The target is the phage regulatory protein CII (CP76) from Pseudoxanthomonas winnipegensis. Its site is a long, mostly helical surface where hydrophobic side chains are interspersed with polar and charged ones, and an 89-residue minibinder lay along it with two helices. All the complexes were modelled, and every binding outcome is a prediction from those models, not a measurement.

Target sequence: MNIVDSAHATVHAYPGGSESLAPRLGMSAAVLRSKVNPNNTTHHLSLVEADQLIGLTGDHRMLHDLAQAHGYVLQAMPAEVQDDATVMELVLDLHAANGEFARELHDALADEIITGNEMSELAKDCHGSMHAAVLLLRKLREMSKARSVRHG

Starting binder: DKEEIEKEIKDLSKYLKIFKAYYKILGDIIKELKKIIDDLISESDDGDSDEEIKLLKRFLKIVKKIKKEFEKAIERLERLIERLEEELQ

Co-folded model of the target and the binder:
């Protein structure tokens, strides 16, 4: 999937679509639709416009798709959780996130037919589970590092 | 028909890479939990860390279970991709 497809999906999924988003970007809805149309060769979404679109929608699929295309997997910065979260809280968060993902994946694979919508939802849930796992891993590494200092 | 199958394989393969990245992170969590538990056991003088060790061992069991179930799901996804590849031939 190319980045223009991700931008099109972002605009389409937003409540009110291009009609709602375009004024906030300083353009007409027709222009926005042209800029995120994968088949359009004369209108393009600028980097600044893409940044504004992400900020206005809170939809990070453009970031995730761009990173994956370049061999990276993105993780959100865990500002609040890193300071106060206990290992117990992070394990429980991981368990909750993974339970929903694992059941959905198992059910989706049971009949050997997976729709595009089902797979998109599974990927979203997998990223959520991965986020929880990264937070837990970082906490454990901090604990490991702190204990090494005490022993050294 | 052939093009549809090729697109499905490509899409599923992208998701498989994401799932494998998650699987690796789960493995790293298990490694760190084991290290912390081992360190706590070796430094415990009179069992004053026993409750913490028990709690961390419970967390380790939870993560191991998650990893094992996800491994099964990955294997099923790999088998689906393999069957789709056979249909192209």
């Amino acid at each position: 999937m190319n980045i223009v497809d991700s931008a099109h999906a972002t605009v389409h999924a937003y409540p009110g679509g291009s009609e709602s988003l375009a004024p906030r970007l300083g353009m007409s809805a027709a222009v926005l639709r042209s800029k995120v149309n994968p088949n359009n060769t004369t209108h393009h979404l600028s980097l600044v416009e893409a940044d504004q679109l992400i900020g206005l929608t809170g939809d990070h699929r453009m970031l995730h798709d761009l990173a994956q295309a370049h061999g990276y997997v993105l993780q959100a910065m865990p500002a609040e959780v890193q300071d106060d979260a206990t290992v117990m809280e992070l394990v429980l968060d991981l368990h909750a996130a993974n339970g929903e993902f694992a059941r959905e994946l198992h059910d989706a694979l049971a009949d050997e037919i997976i729709t595009g919508n089902e797979m998109s939802e599974l990927a979203k849930d997998c990223h959520g589970s991965m986020h929880a796992a990264v937070l837990l891993l970082r906490k454990l590494r901090e604990m490991s590092k702190a204990r090494s200092v005490r022993h050294g | 028909d052939k093009e549809e199958i090729e697109k499905e394989i490509k899409d599923l393969s992208k998701y498989l890479k994401i799932f494998k990245a998650y699987y690796k992170i789960l493995g790293d969590i298990i490694k760190e939990l084991k290290k912390i538990i081992d360190d706590l056991i070796s430094e415990s003088d009179d069992g004053d860390s026993d409750e913490e060790i028990k709690l961390l061992k419970r967390f380790l069991k939870i993560v191991k279970k998650i990893k094992k179930e996800f491994e099964k799901a990955i294997e099923r996804l790999e088998r689906l991709i393999e069957r789709l590849e056979e249909e192209l031939q």

Each variant was made from the best design so far, its parent, and compared with it. Changes are always in the binder, and the residues they touch are the target's.

Lys14Asn altered a first-helix residue that made a backbone hydrogen bond with the target's Gln68. Against the parent, it roughly tied on predicted affinity. Asn14 had no steady contact, so that bond seemed dispensable.

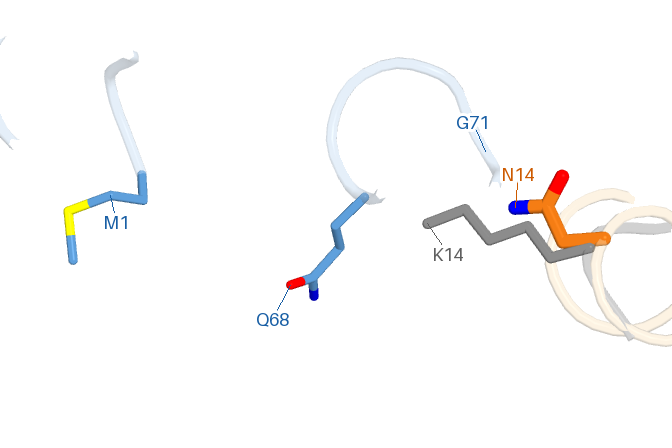
Lys14Asn near the target's Met1, Gln68 and Gly71, with the old side chain gray, the new one orange and target residues blue. Dashes in these pictures mark polar contacts in a single prediction; a bond that most other predictions lack is treated as absent in the text.

Tyr22Asn/Ile29Phe changed the middle of that helix. Tyr22 lay against Leu94, Phe101, Cys126, Ser129, Met130 and Ala133 and hydrogen-bonded to Asn98, while Ile29 met Ala133, Leu136 and Leu137. The variant showed far poorer predicted binding and could not be placed reliably on the target. Losing the ring may have left a cavity, or phenylalanine may have crowded its neighbors.

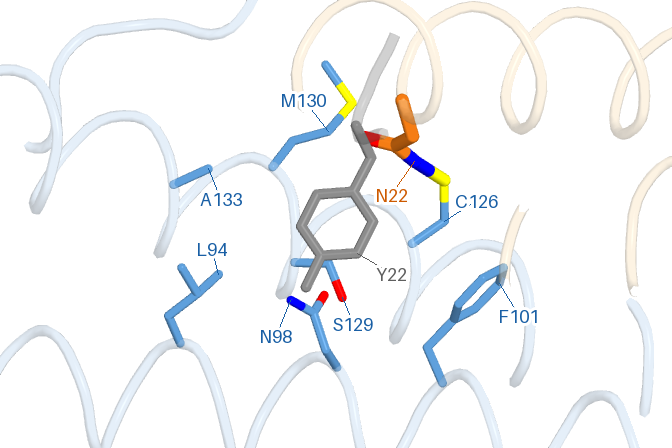
Tyr22Asn amid the target's Leu94, Asn98, Phe101, Cys126 and Met130.

Leu40Phe, farther along, replaced a leucine resting on Arg147. Judged against the parent, it made little difference to computed binding. The ring rested on the same arginine, whose long side chain apparently suited either partner.

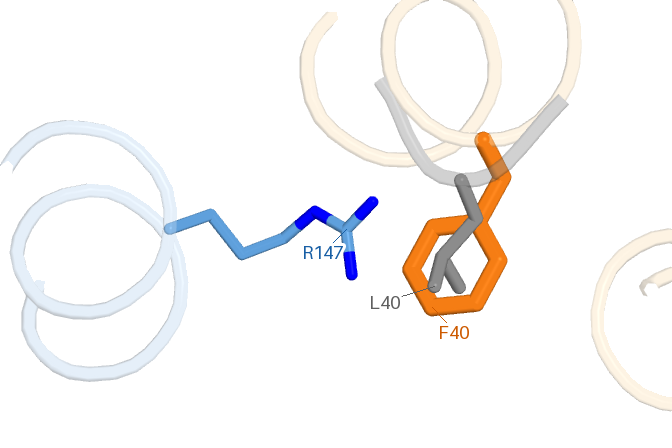
Leu40Phe beside the target's Arg147.

Ile18Val shortened a residue touching Gln68, Cys126 and His127. Carrying it, the binder was predicted to bind much like the parent. Valine kept Cys126 and His127, suggesting that the reach to Gln68 added little.

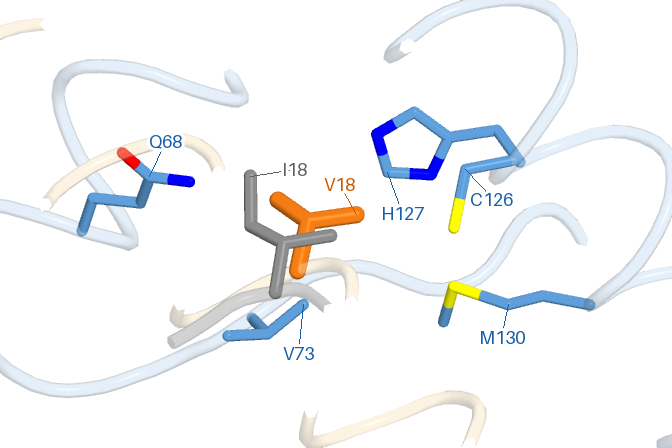
Ile18Val with the target's Gln68, Cys126 and His127.

Leu12Gln/Arg83Val changed a leucine against Met119 and a second-helix arginine salt-bridged to Glu112. We would expect this variant to bind more weakly than the parent. Gln12 still met Met119, but Val83 had no lasting partner, and the binder's Tyr22 lost Phe101. The missing charge pair was a plausible cause, though a polar group beside methionine could also have contributed.

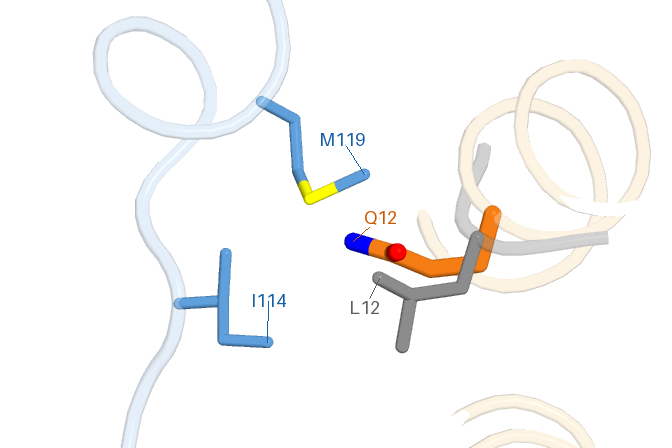
Leu12Gln near the target's Ile114 and Met119.

Leu80Val/Arg83Lys altered the same arginine, along with a leucine that grazed Leu109, Glu112 and Ile114. The binder's modelled hold was essentially unchanged. Val80 fell out of contact and the binder's Asp28 lost its salt bridge to Arg141, but Lys83 still paired with Glu112. Either positive side chain seemed to serve there.

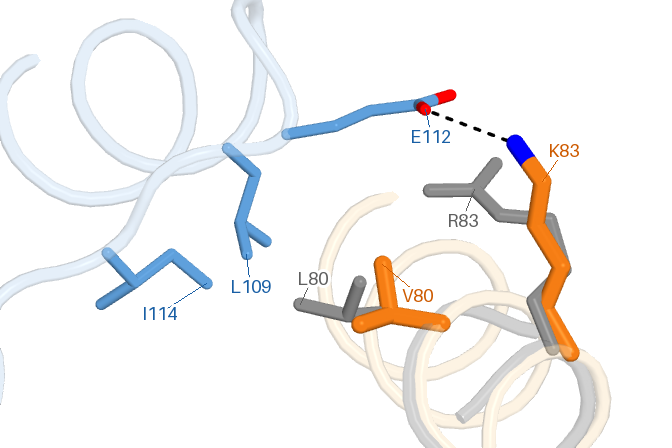
Leu80Val/Arg83Lys facing the target's Leu109, Glu112 and Ile114.

Tyr22Lys/Ile25Lys replaced the extensively packed tyrosine and an isoleucine against Ala133. It lost heavily to the parent on predicted affinity, and no trustworthy binding arrangement emerged. Burying two charges on this largely nonpolar patch would probably be costly.

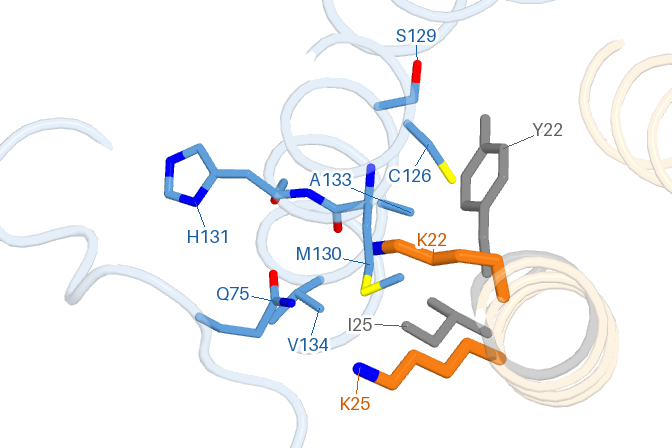
Tyr22Lys/Ile25Lys laid onto the parent's pose, near the target's Cys126, Met130, Ala133 and Val134.

Phe19Asn/Arg83Ala removed a ring that sat against Phe101, Leu105 and Cys126, together with the arginine paired with Glu112. The variant showed poorer computed binding. Asn19 only brushed Phe101 and Cys126, Ala83 made no steady contact, and the binder's Tyr22 lost Asn98 and Phe101. Thinner hydrophobic packing and the broken salt bridge could each have mattered.

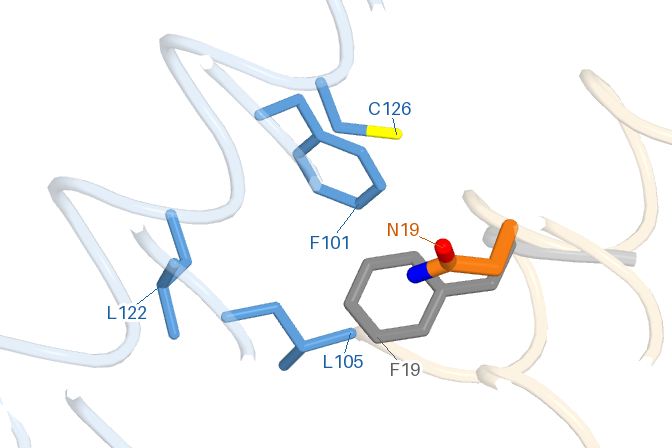
Phe19Asn with the target's Phe101, Leu105, Leu122 and Cys126.

Ile66Met changed a second-helix residue lying against Leu94, His95 and Asn98. Judged against the parent, it conferred improved predicted binding, and it was carried forward. Methionine touched the same residues, so the contacts alone did not explain the gain. Its flexible, unbranched chain may have fitted them more comfortably, and it generally suits a helix better than isoleucine.

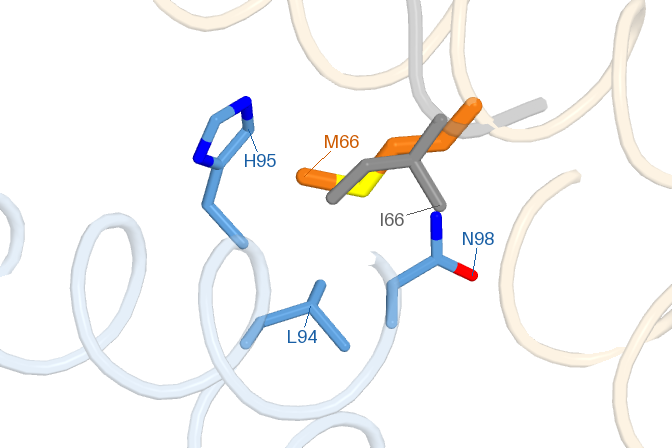
Ile66Met against the target's Leu94, His95 and Asn98.

Phe19Lys/Ile25Val followed, on a parent in which Phe19 touched Phe101 and Cys126, and Ile25 touched Met130 and Ala133. Carrying it, the binder was predicted to bind far worse. Val25 kept both partners, while Lys19 lay against Phe101 and Leu105, and the binder's Tyr15 and Phe70 lost Ala123 and Leu105, respectively. A charge among hydrophobic residues was the likelier culprit, although the smaller valine was not tested alone.

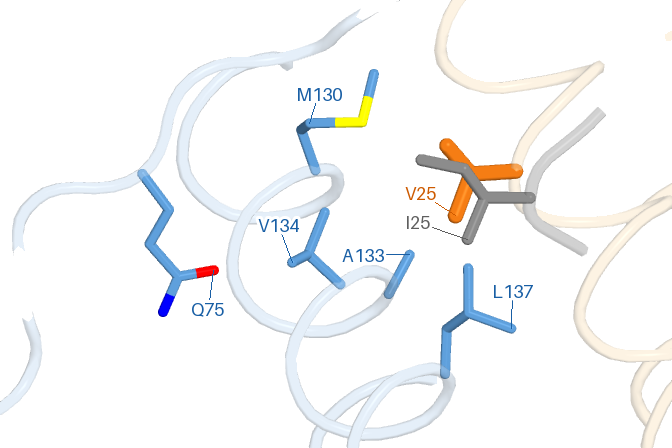
Ile25Val near the target's Met130, Ala133 and Val134.

Tyr22Asp/Lys35Ile replaced the central tyrosine, with its packing and its bond to Asn98, and a lysine that scarcely reached Ser144. We would expect much weaker binding than the parent's, and the model found no dependable placement. Since Lys35 was peripheral, suspicion fell on the short, charged aspartate standing in for a ring.

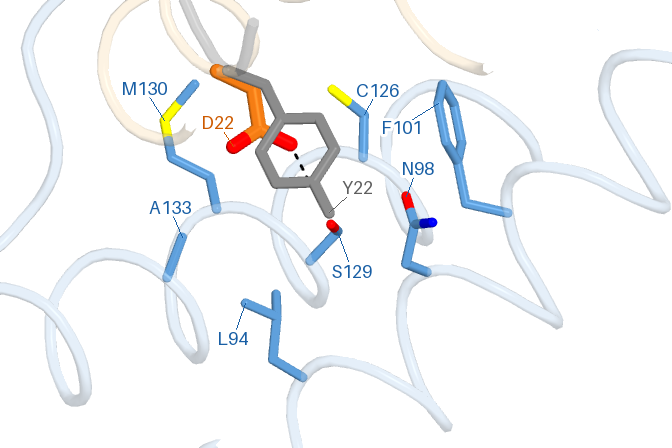
Tyr22Asp amid the target's Leu94, Asn98, Phe101, Cys126 and Met130.

Phe59Tyr added a hydroxyl to a second-helix ring packed against Val87, Met88 and Val91. The predicted hold stayed about the same. Tyrosine kept those partners, so the ring presumably did the work.

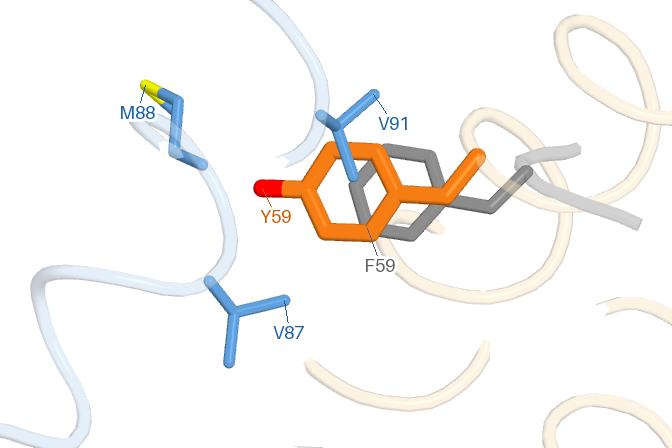
Phe59Tyr against the target's Val87, Met88 and Val91.

Ile25Leu/Ala73Gly changed the isoleucine against Met130 and Ala133 and a second-helix alanine against Leu105. It beat the parent on predicted affinity and took its place. Leu25 kept both contacts and added Val134, while Gly73 only skimmed Leu105 and Leu109. Elsewhere in the binder, Tyr22 lost Ala133 and Glu32 lost its salt bridge to Arg141. Leucine's broader coverage of the hydrophobic patch could explain the gain, but neither change was isolated.

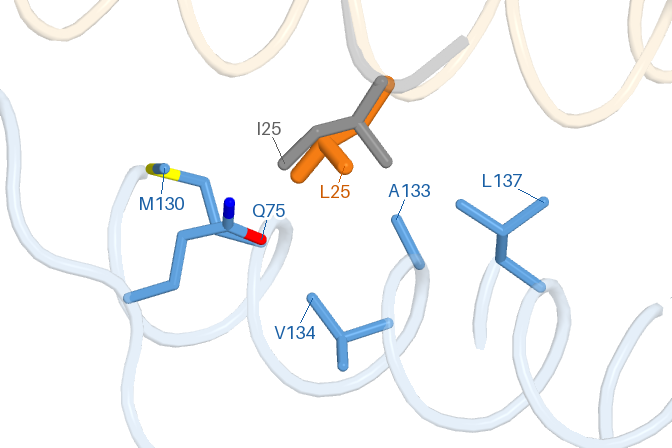
Ile25Leu near the target's Met130, Ala133 and Val134.

Tyr15Ile/Tyr22Asn replaced a tyrosine against Met119 and Ala123 as well as the central one spanning Leu94, Phe101 and Cys126. The variant showed much poorer predicted binding. Ile15 met Met119 and Leu122. Asn22 touched Met130 and hydrogen-bonded to the backbone of Cys126 and Met130, but no longer reached Leu94, Asn98 or Phe101. Those new bonds apparently could not make up for the lost aromatic packing.

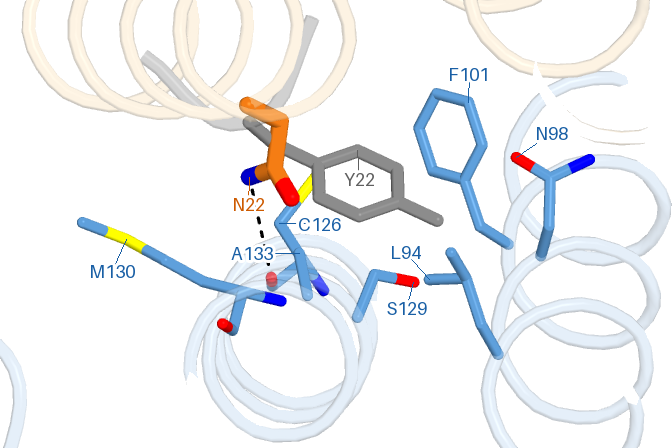
Tyr22Asn with the target's Leu94, Asn98, Phe101, Cys126 and Met130.

Phe70Ser/Arg76Gly trimmed the second helix, where Phe70 packed against Phe101 and Leu105, and Arg76 lay on Leu109 and hydrogen-bonded to its backbone. Judged against the parent, it improved computed binding and was kept. Ser70 had no steady partner and Gly76 hardly reached Leu109, so local contacts offered no explanation. However, the binder's Glu32 regained its salt bridge to Arg141 and touched Leu137, and its Glu69 hydrogen-bonded to Asn98. Removing bulk may have let the helices settle differently.

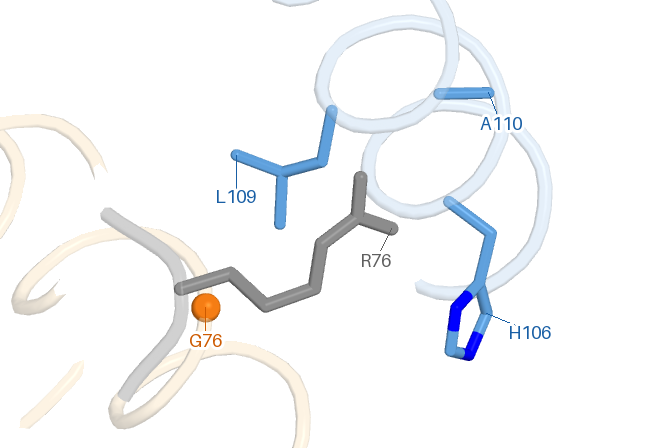
Arg76Gly near the target's His106, Leu109 and Ala110.

The best design overall carried Ile25Leu/Ile66Met/Phe70Ser/Ala73Gly/Arg76Gly. It was predicted to bind far better than the starting design, with a confidently modelled interface.

Final binder: DKEEIEKEIKDLSKYLKIFKAYYKLLGDIIKELKKIIDDLISESDDGDSDEEIKLLKRFLKIVKKMKKESEKGIEGLERLIERLEEELQ

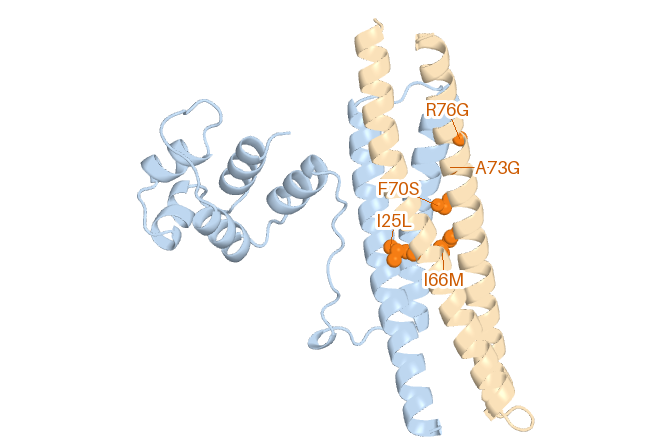
The final complex, with the target pale blue, the binder pale orange and the changed side chains as orange spheres.

For this target, the predictions favor a hydrophobic, aromatic center on the binder's first helix: Tyr22 reaching from the target's Leu94 and Phe101 to Met130 and bonding to Asn98, with Phe19 beside it against Phe101, Leu105 and Cys126. Small polar or charged residues at these positions are best avoided, since every variant containing one fared worse, though always alongside another change. Leucine at binder position 25 is favored over the Met130, Ala133 and Val134 patch, as is methionine at 66 against Leu94, His95 and Asn98, the only gain traced to a single change.

Around that center, the predictions favor keeping a positive residue at 83 opposite the target's Glu112, and accept either phenylalanine or tyrosine at 59. The binder's Glu32 and Glu43 paired with the target's Arg141 and Arg147 but were never varied. Positions 14, 18, 40 and 80 tolerated the substitutions tried, and small residues at 70, 73 and 76 accompanied predicted gains, so bulk appears unnecessary on that stretch of the second helix.